User: The target is the glycosyl hydrolase family 31 C-terminal domain-containing protein from Zoarces viviparus.

Target sequence: MKMFLFEIALWFDSLERKCEVLDTGDPIIRPLWWIANDDEAAYKIDSQFLIGDDLMVAPVLEPGKQERDIYLPAGRWRSYKGEHFDKGPMYLTDYPVDLDEIAFFTWVH

Starting antibody Fv, numbered sequentially along each chain: VH: EVQLQQSGPELEKPGASVKISCKASGYTFTTGPMNWVKQSNGKSLEWIGNIRFKSGKTSYNQKFKGRATLTVDKSSSTAYMQLKSLTSEDSAVYYCARSEEYQTPLAYWGQGTTLTVSS VL: DIQMTQSPASLSASVGETVTITCRASKNIGALLAWYQQKQGKSPQLLVYNAYYLAEGVPSRFSGSGSGTQFSLKINSLQPEDFGSYYCQHATIYSSTFGGGTKLEIK

All structures and effects on binding here come from computation, not experiment.

What happens with arginine in place of VH Phe53, glycine in place of VH Ser55 and asparagine in place of VL Tyr94?

Reply: The variant is expected to be a weaker binder, and its placement is uncertain. In the parent sequence, Ser55 and the Phe53 backbone hydrogen-bond to target Asp94, while Tyr94 grazes target Tyr91. Glycine removes the serine hydroxyl and may loosen the loop, but the three changes cannot be separated.

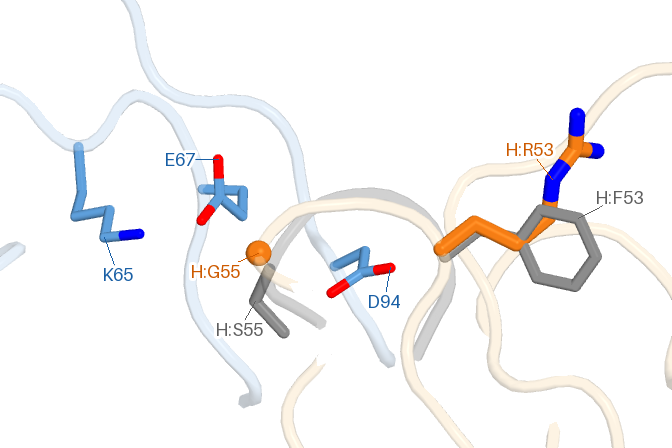
VH Ser55 to glycine and Phe53 to arginine near target Glu67 and Asp94, with old side chains gray, new ones orange and the target blue. Here and below, any dashes link polar atoms that lie close in one sampled model; the text counts only contacts that most of the models share.

User: What about histidine in place of both VH Gly32 and VH Ser55, with methionine in place of VH Tyr102?

Reply: These are predicted to diminish binding greatly, and no reliable pose emerges. Tyr102 normally rests against target Phe85, Leu92, Tyr95 and Pro96, a surface that flexible methionine may fill less well. The histidines also add bulk near target Thr93 and Asp94.

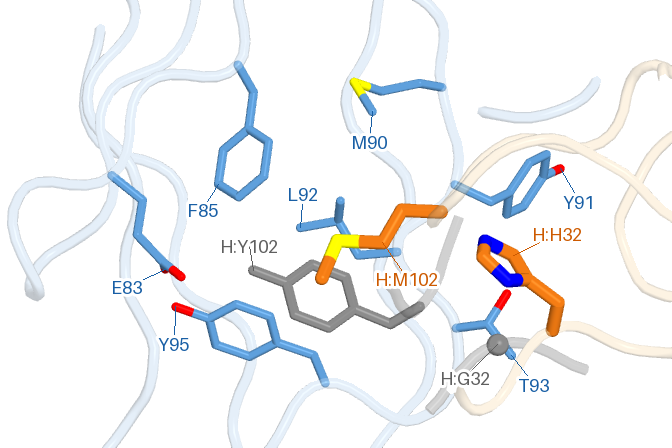
VH Tyr102 to methionine and Gly32 to histidine, with target Phe85, Leu92 and Thr93.

User: And leucine in place of VL Ile93?

Reply: That is computed to be favorable. Leucine meets the same target residues, Asp69, Tyr91 and Thr93, while VH Tyr102 loses touch with target Pro96 and VH Gln103 with target Met90. The contacts don't explain the gain, though leucine's different branching may fit better. It joins the parent sequence.

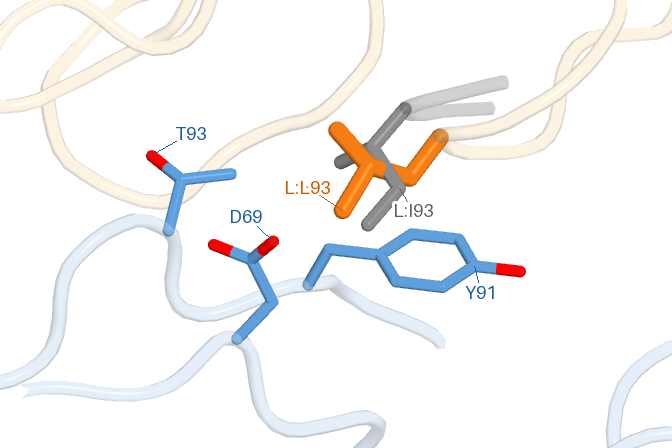
VL Ile93 to leucine beside target Asp69, Tyr91 and Thr93.

User: How about glutamate in place of VH Pro33, glutamine in place of VL Asn28 and aspartate in place of VL Thr92?

Reply: This gives a poorer predicted binder. Glu33 only brushes target Thr93, where proline sat snugly, and Gln28 stays peripheral. Asp92 still meets target Tyr91, but burying charge there may be costly. VH Arg52 gains a salt bridge to target Asp94, yet the VH Gly32 and Phe53 backbones lose their hydrogen bonds to the target.

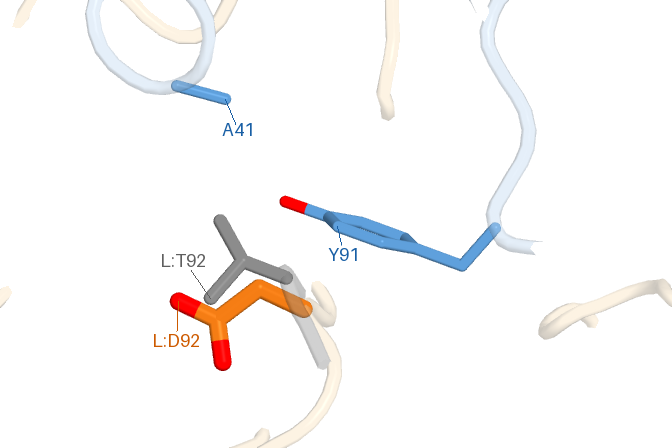
VL Thr92 to aspartate near target Ala41 and Tyr91.

User: What does serine in place of VH Gly32 do?

Reply: Predicted binding is essentially unchanged. Glycine's backbone hydrogen bond to target Thr93 disappears, but neighboring VH Thr31 forms one instead, which may compensate. The parent sequence keeps glycine.

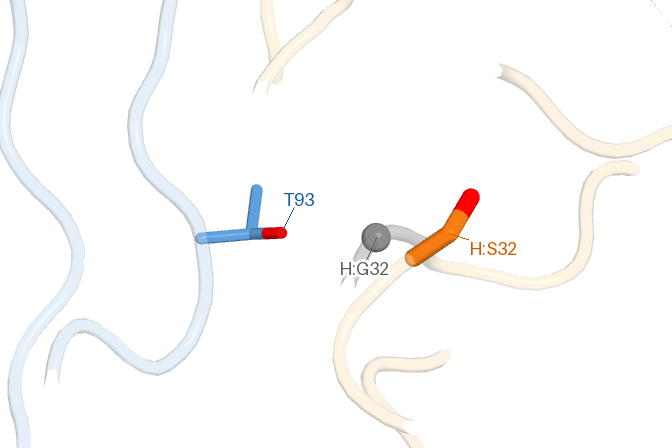
VH Gly32 to serine next to target Thr93.

User: Take glutamate in place of VH Arg52, threonine in place of VH Tyr102 and phenylalanine in place of VL Leu32.

Reply: The result is expected to be a much weaker binder, with no dependable pose. Arg52 forms a salt bridge with target Asp69 and lies against target Asp94, so glutamate probably brings repulsion. Threonine offers little of the ring's surface to target Phe85 and Leu92, and phenylalanine may crowd target Pro89, which Leu32 touches.

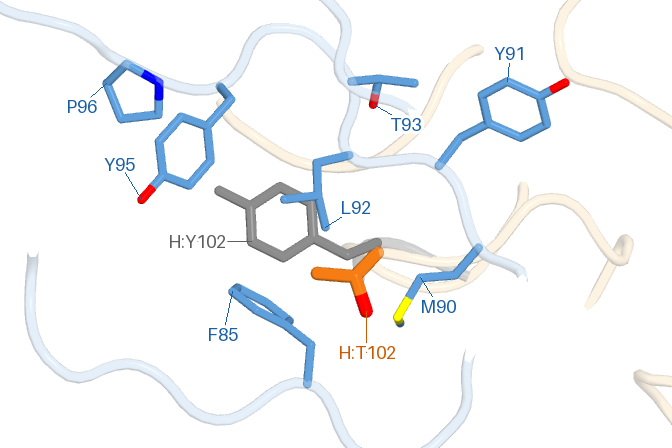
VH Tyr102 to threonine among target Phe85, Leu92 and Tyr95.

User: What of asparagine in place of VH Lys54, aspartate in place of VL Asn28 and glutamate in place of VL Tyr49?

Reply: Together they are computed to be unfavorable. Asn54 keeps the backbone hydrogen bond to target Asp94, but VH Phe53 loses its own. Asp28 puts negative charge beside target Asp38. Glu49 gives up tyrosine's packing and hydrogen bond with target Lys87 and forms no lasting salt bridge in return.

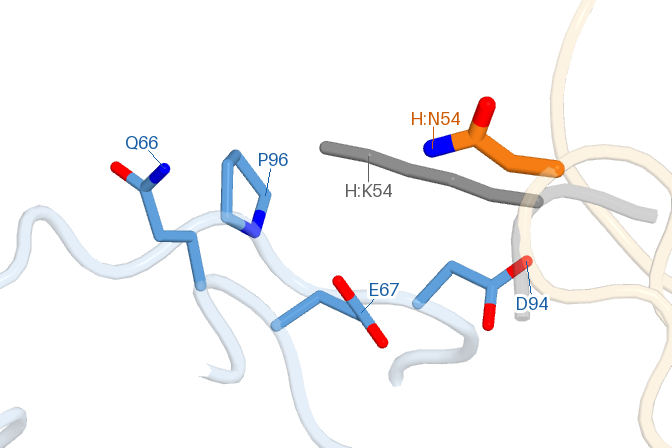
VH Lys54 to asparagine near target Glu67 and Asp94.

User: And histidine in place of both VH Thr31 and VL Asn28, with asparagine in place of VH Ser55?

Reply: This combination is predicted to boost binding. Where Asn28 scarcely reached the target, His28 lies against Asp38 and pairs backbones with Glu40. Asn55 keeps a hydrogen bond to target Asp94, and His31 remains marginal.

Elsewhere, VH Arg52 and Lys57 gain salt bridges to target Asp94, and VH Tyr102 pairs backbones with target Tyr91, while VH Gly32, Pro33 and Phe53 lose contacts. The gain may come from this overall resettling, and all three changes are carried forward.

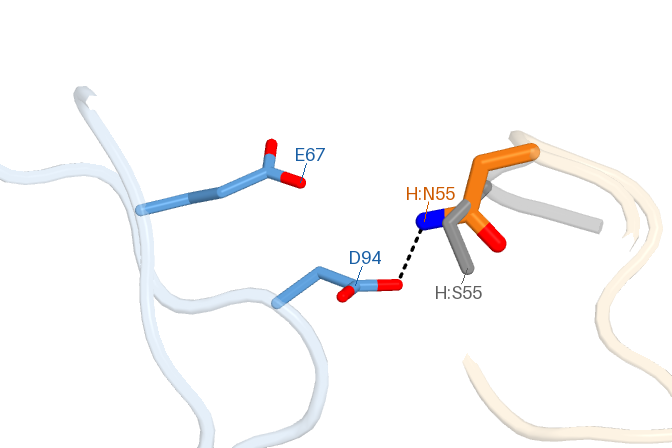
VH Ser55 to asparagine beside target Glu67 and Asp94.

User: What follows from asparagine in place of VH Gly32, phenylalanine in place of VH Lys54 and tyrosine in place of VL Gly30?

Reply: A far poorer predicted binder, with no trustworthy pose. Gly32 has no stable contact to lose, but phenylalanine cannot replace Lys54's salt bridge to target Glu67. Gly30 pairs backbones with target Asp38, a close approach that a large ring may obstruct.

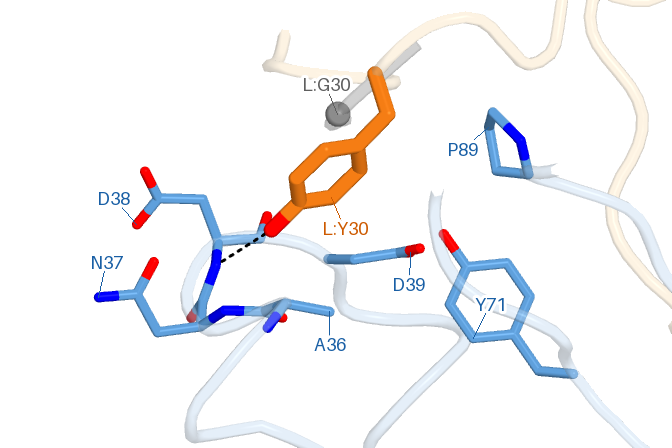
VL Gly30 to tyrosine near target Asp38 and Asp39.

User: Within VL, what about lysine in place of Leu32, tryptophan in place of Tyr49 and valine in place of Thr92?

Reply: The set is computed to be strongly unfavorable, leaving the pose unresolved. Leu32 sits against target Tyr71 and Pro89, a largely nonpolar spot that probably suits lysine badly. Tyr49 now only skims target Lys87 and Thr92 touches target Tyr91, but their replacements may contribute too.

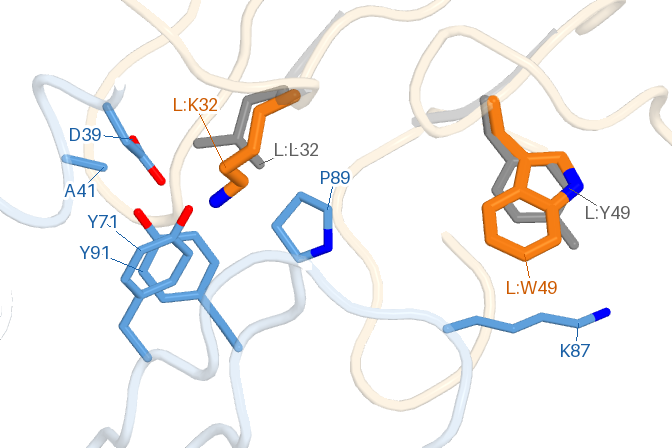
VL Leu32 to lysine and Tyr49 to tryptophan, with target Tyr71, Lys87 and Pro89.

User: Also in VL, asparagine in place of His28, serine in place of Ala91 and isoleucine in place of Leu93?

Reply: These are predicted to diminish binding. Asn28 keeps the backbone pairing with target Glu40 and adds a hydrogen bond to target Asp38, so that pairing does not require histidine. Ser91 makes no stable contact, and Ile93 keeps leucine's partners. However, VL Ile2 and Lys27 stop packing against target Glu40, and undoing the earlier leucine gain plausibly costs something.

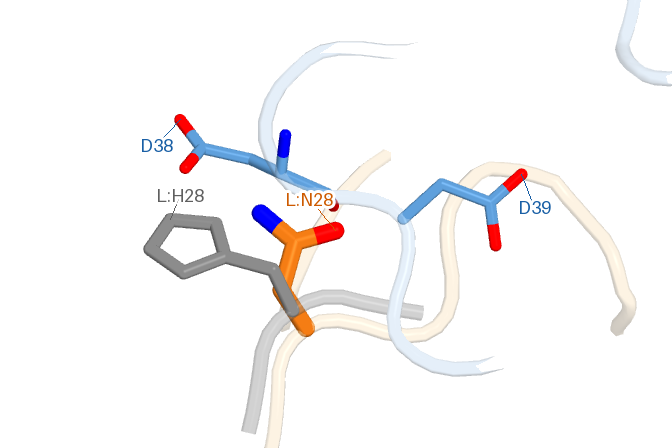
VL His28 to asparagine beside target Asp38 and Asp39.

User: Does asparagine in place of VL Lys27 matter?

Reply: It is computed to be roughly neutral. A hydrogen bond replaces the salt bridge to target Glu40 and the packing persists, suggesting that the charge is dispensable here. Lysine stays.

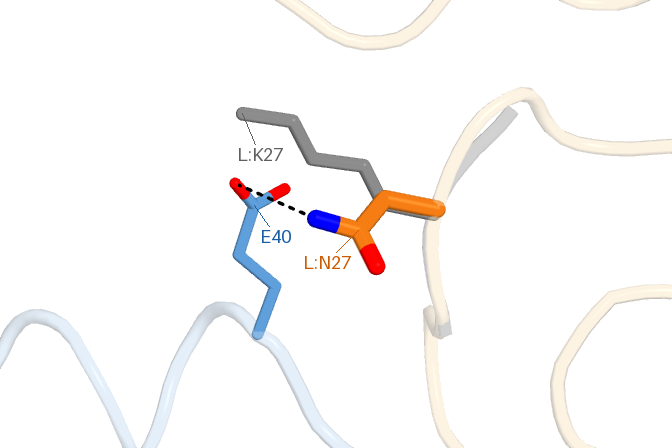
VL Lys27 to asparagine next to target Glu40.

User: How do methionine in place of VH Tyr102, tyrosine in place of VL Gly30 and phenylalanine in place of VL Leu93 fare?

Reply: That design is expected to be a far weaker binder and cannot be placed reliably. It removes the ring lying against target Phe85, Tyr91 and Leu92, and adds bulk near target Asp38 and Asp69. Met102 and Tyr30 both appear in earlier large predicted losses, but neither is tested alone.

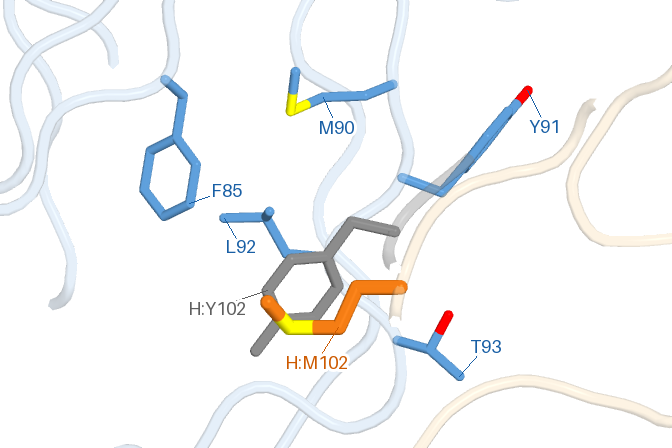
VH Tyr102 to methionine among target Phe85, Tyr91 and Leu92.

User: And, in VL, isoleucine in place of Gly30, glycine in place of Asn50 and tyrosine in place of Leu93?

Reply: Those are predicted to diminish binding sharply, with no credible pose. Glycine removes the amide that hydrogen-bonds to the backbone of target Lys87 and Pro89. Isoleucine may block the approach to target Asp38, and tyrosine may overfill leucine's space between target Asp69 and Tyr91.

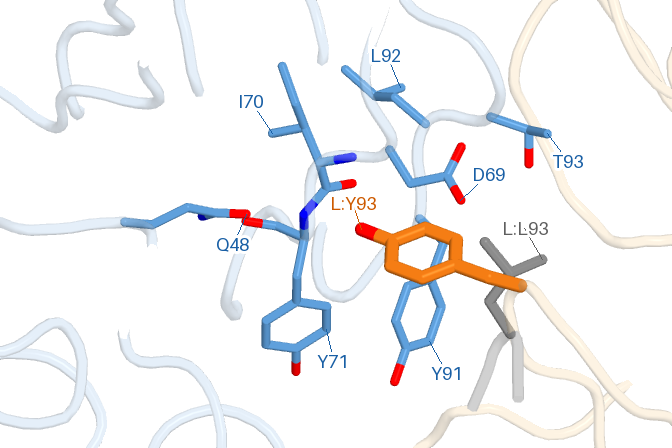
VL Leu93 to tyrosine near target Asp69, Tyr91 and Thr93.

User: What about phenylalanine in place of VH Tyr102?

Reply: It is an about equally good predicted binder. The ring still meets target Phe85 and Leu92, trades packing against target Tyr91 for Met90, and keeps the backbone pairing with Tyr91. The hydroxyl therefore seems unnecessary, though the parent sequence retains tyrosine.

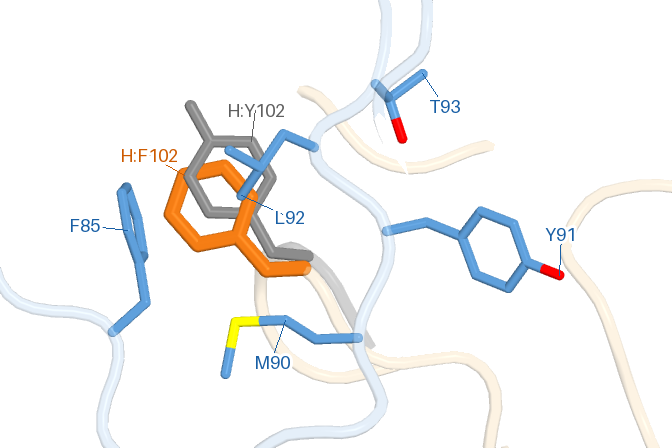
VH Tyr102 to phenylalanine beside target Phe85, Met90 and Leu92.

User: And serine in place of VH Gly32, histidine in place of VH Gln103 and leucine in place of VL Ala31?

Reply: This variant is expected to be a stronger binder. His103 lies against target Lys87 and Met90, where glutamine had no stable contact. Leu31 keeps alanine's contact with target Pro89 and also reaches target Ala74. Ser32 makes no lasting contact and was neutral alone earlier, so the added packing is the likelier cause. All three changes are kept.

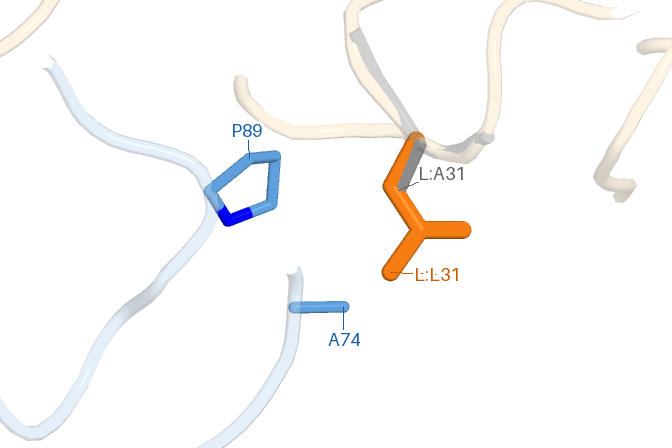
VL Ala31 to leucine with target Ala74 and Pro89.

User: Which design comes out best overall?

Reply: The one from that round, a far better predicted binder than the start, although its modelled interface is only moderately certain. It carries VH His31, Ser32, Asn55 and His103, and VL His28, Leu31 and Leu93.

Its sequence is: VH: EVQLQQSGPELEKPGASVKISCKASGYTFTHSPMNWVKQSNGKSLEWIGNIRFKNGKTSYNQKFKGRATLTVDKSSSTAYMQLKSLTSEDSAVYYCARSEEYHTPLAYWGQGTTLTVSS VL: DIQMTQSPASLSASVGETVTITCRASKHIGLLLAWYQQKQGKSPQLLVYNAYYLAEGVPSRFSGSGSGTQFSLKINSLQPEDFGSYYCQHATLYSSTFGGGTKLEIK

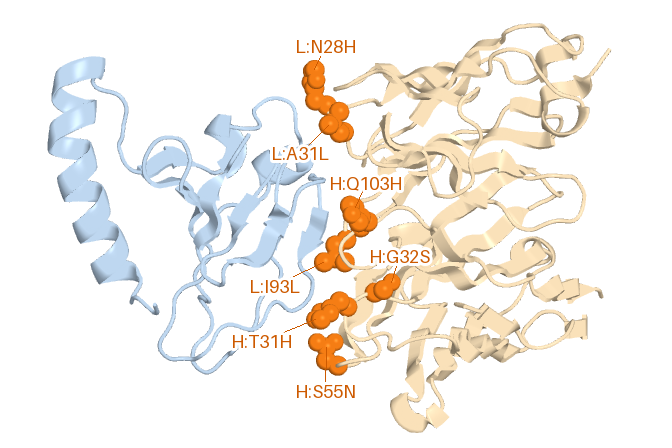
The whole final complex, with the target pale blue, the binder pale orange and side chains that differ from the start as orange spheres.

User: So what does this target want from a binder?

Reply: The predictions favor close packing on its nonpolar surface. That means an aromatic ring at VH 102 against target Phe85, Met90 and Leu92, with VH His103 alongside, and leucines at VL 31, 32 and 93 against target Ala74, Pro89, Tyr71 and Tyr91.

Target Glu67, Asp69 and Asp94 are best met by positive charges and hydrogen-bond donors: VH Arg52, Lys54, Asn55 and Lys57. VL His28 and Gly30 pair backbones with target Glu40 and Asp38, while VL Tyr49 and Asn50 hydrogen-bond around target Lys87.

The predictions disfavor acidic residues facing the target's acidic patches, charge at VL 32 or 92, bulk at VL 30, aromatic rings at VL 93 and loss of the ring at VH 102. These cautions all come from combined changes, so each is an inference.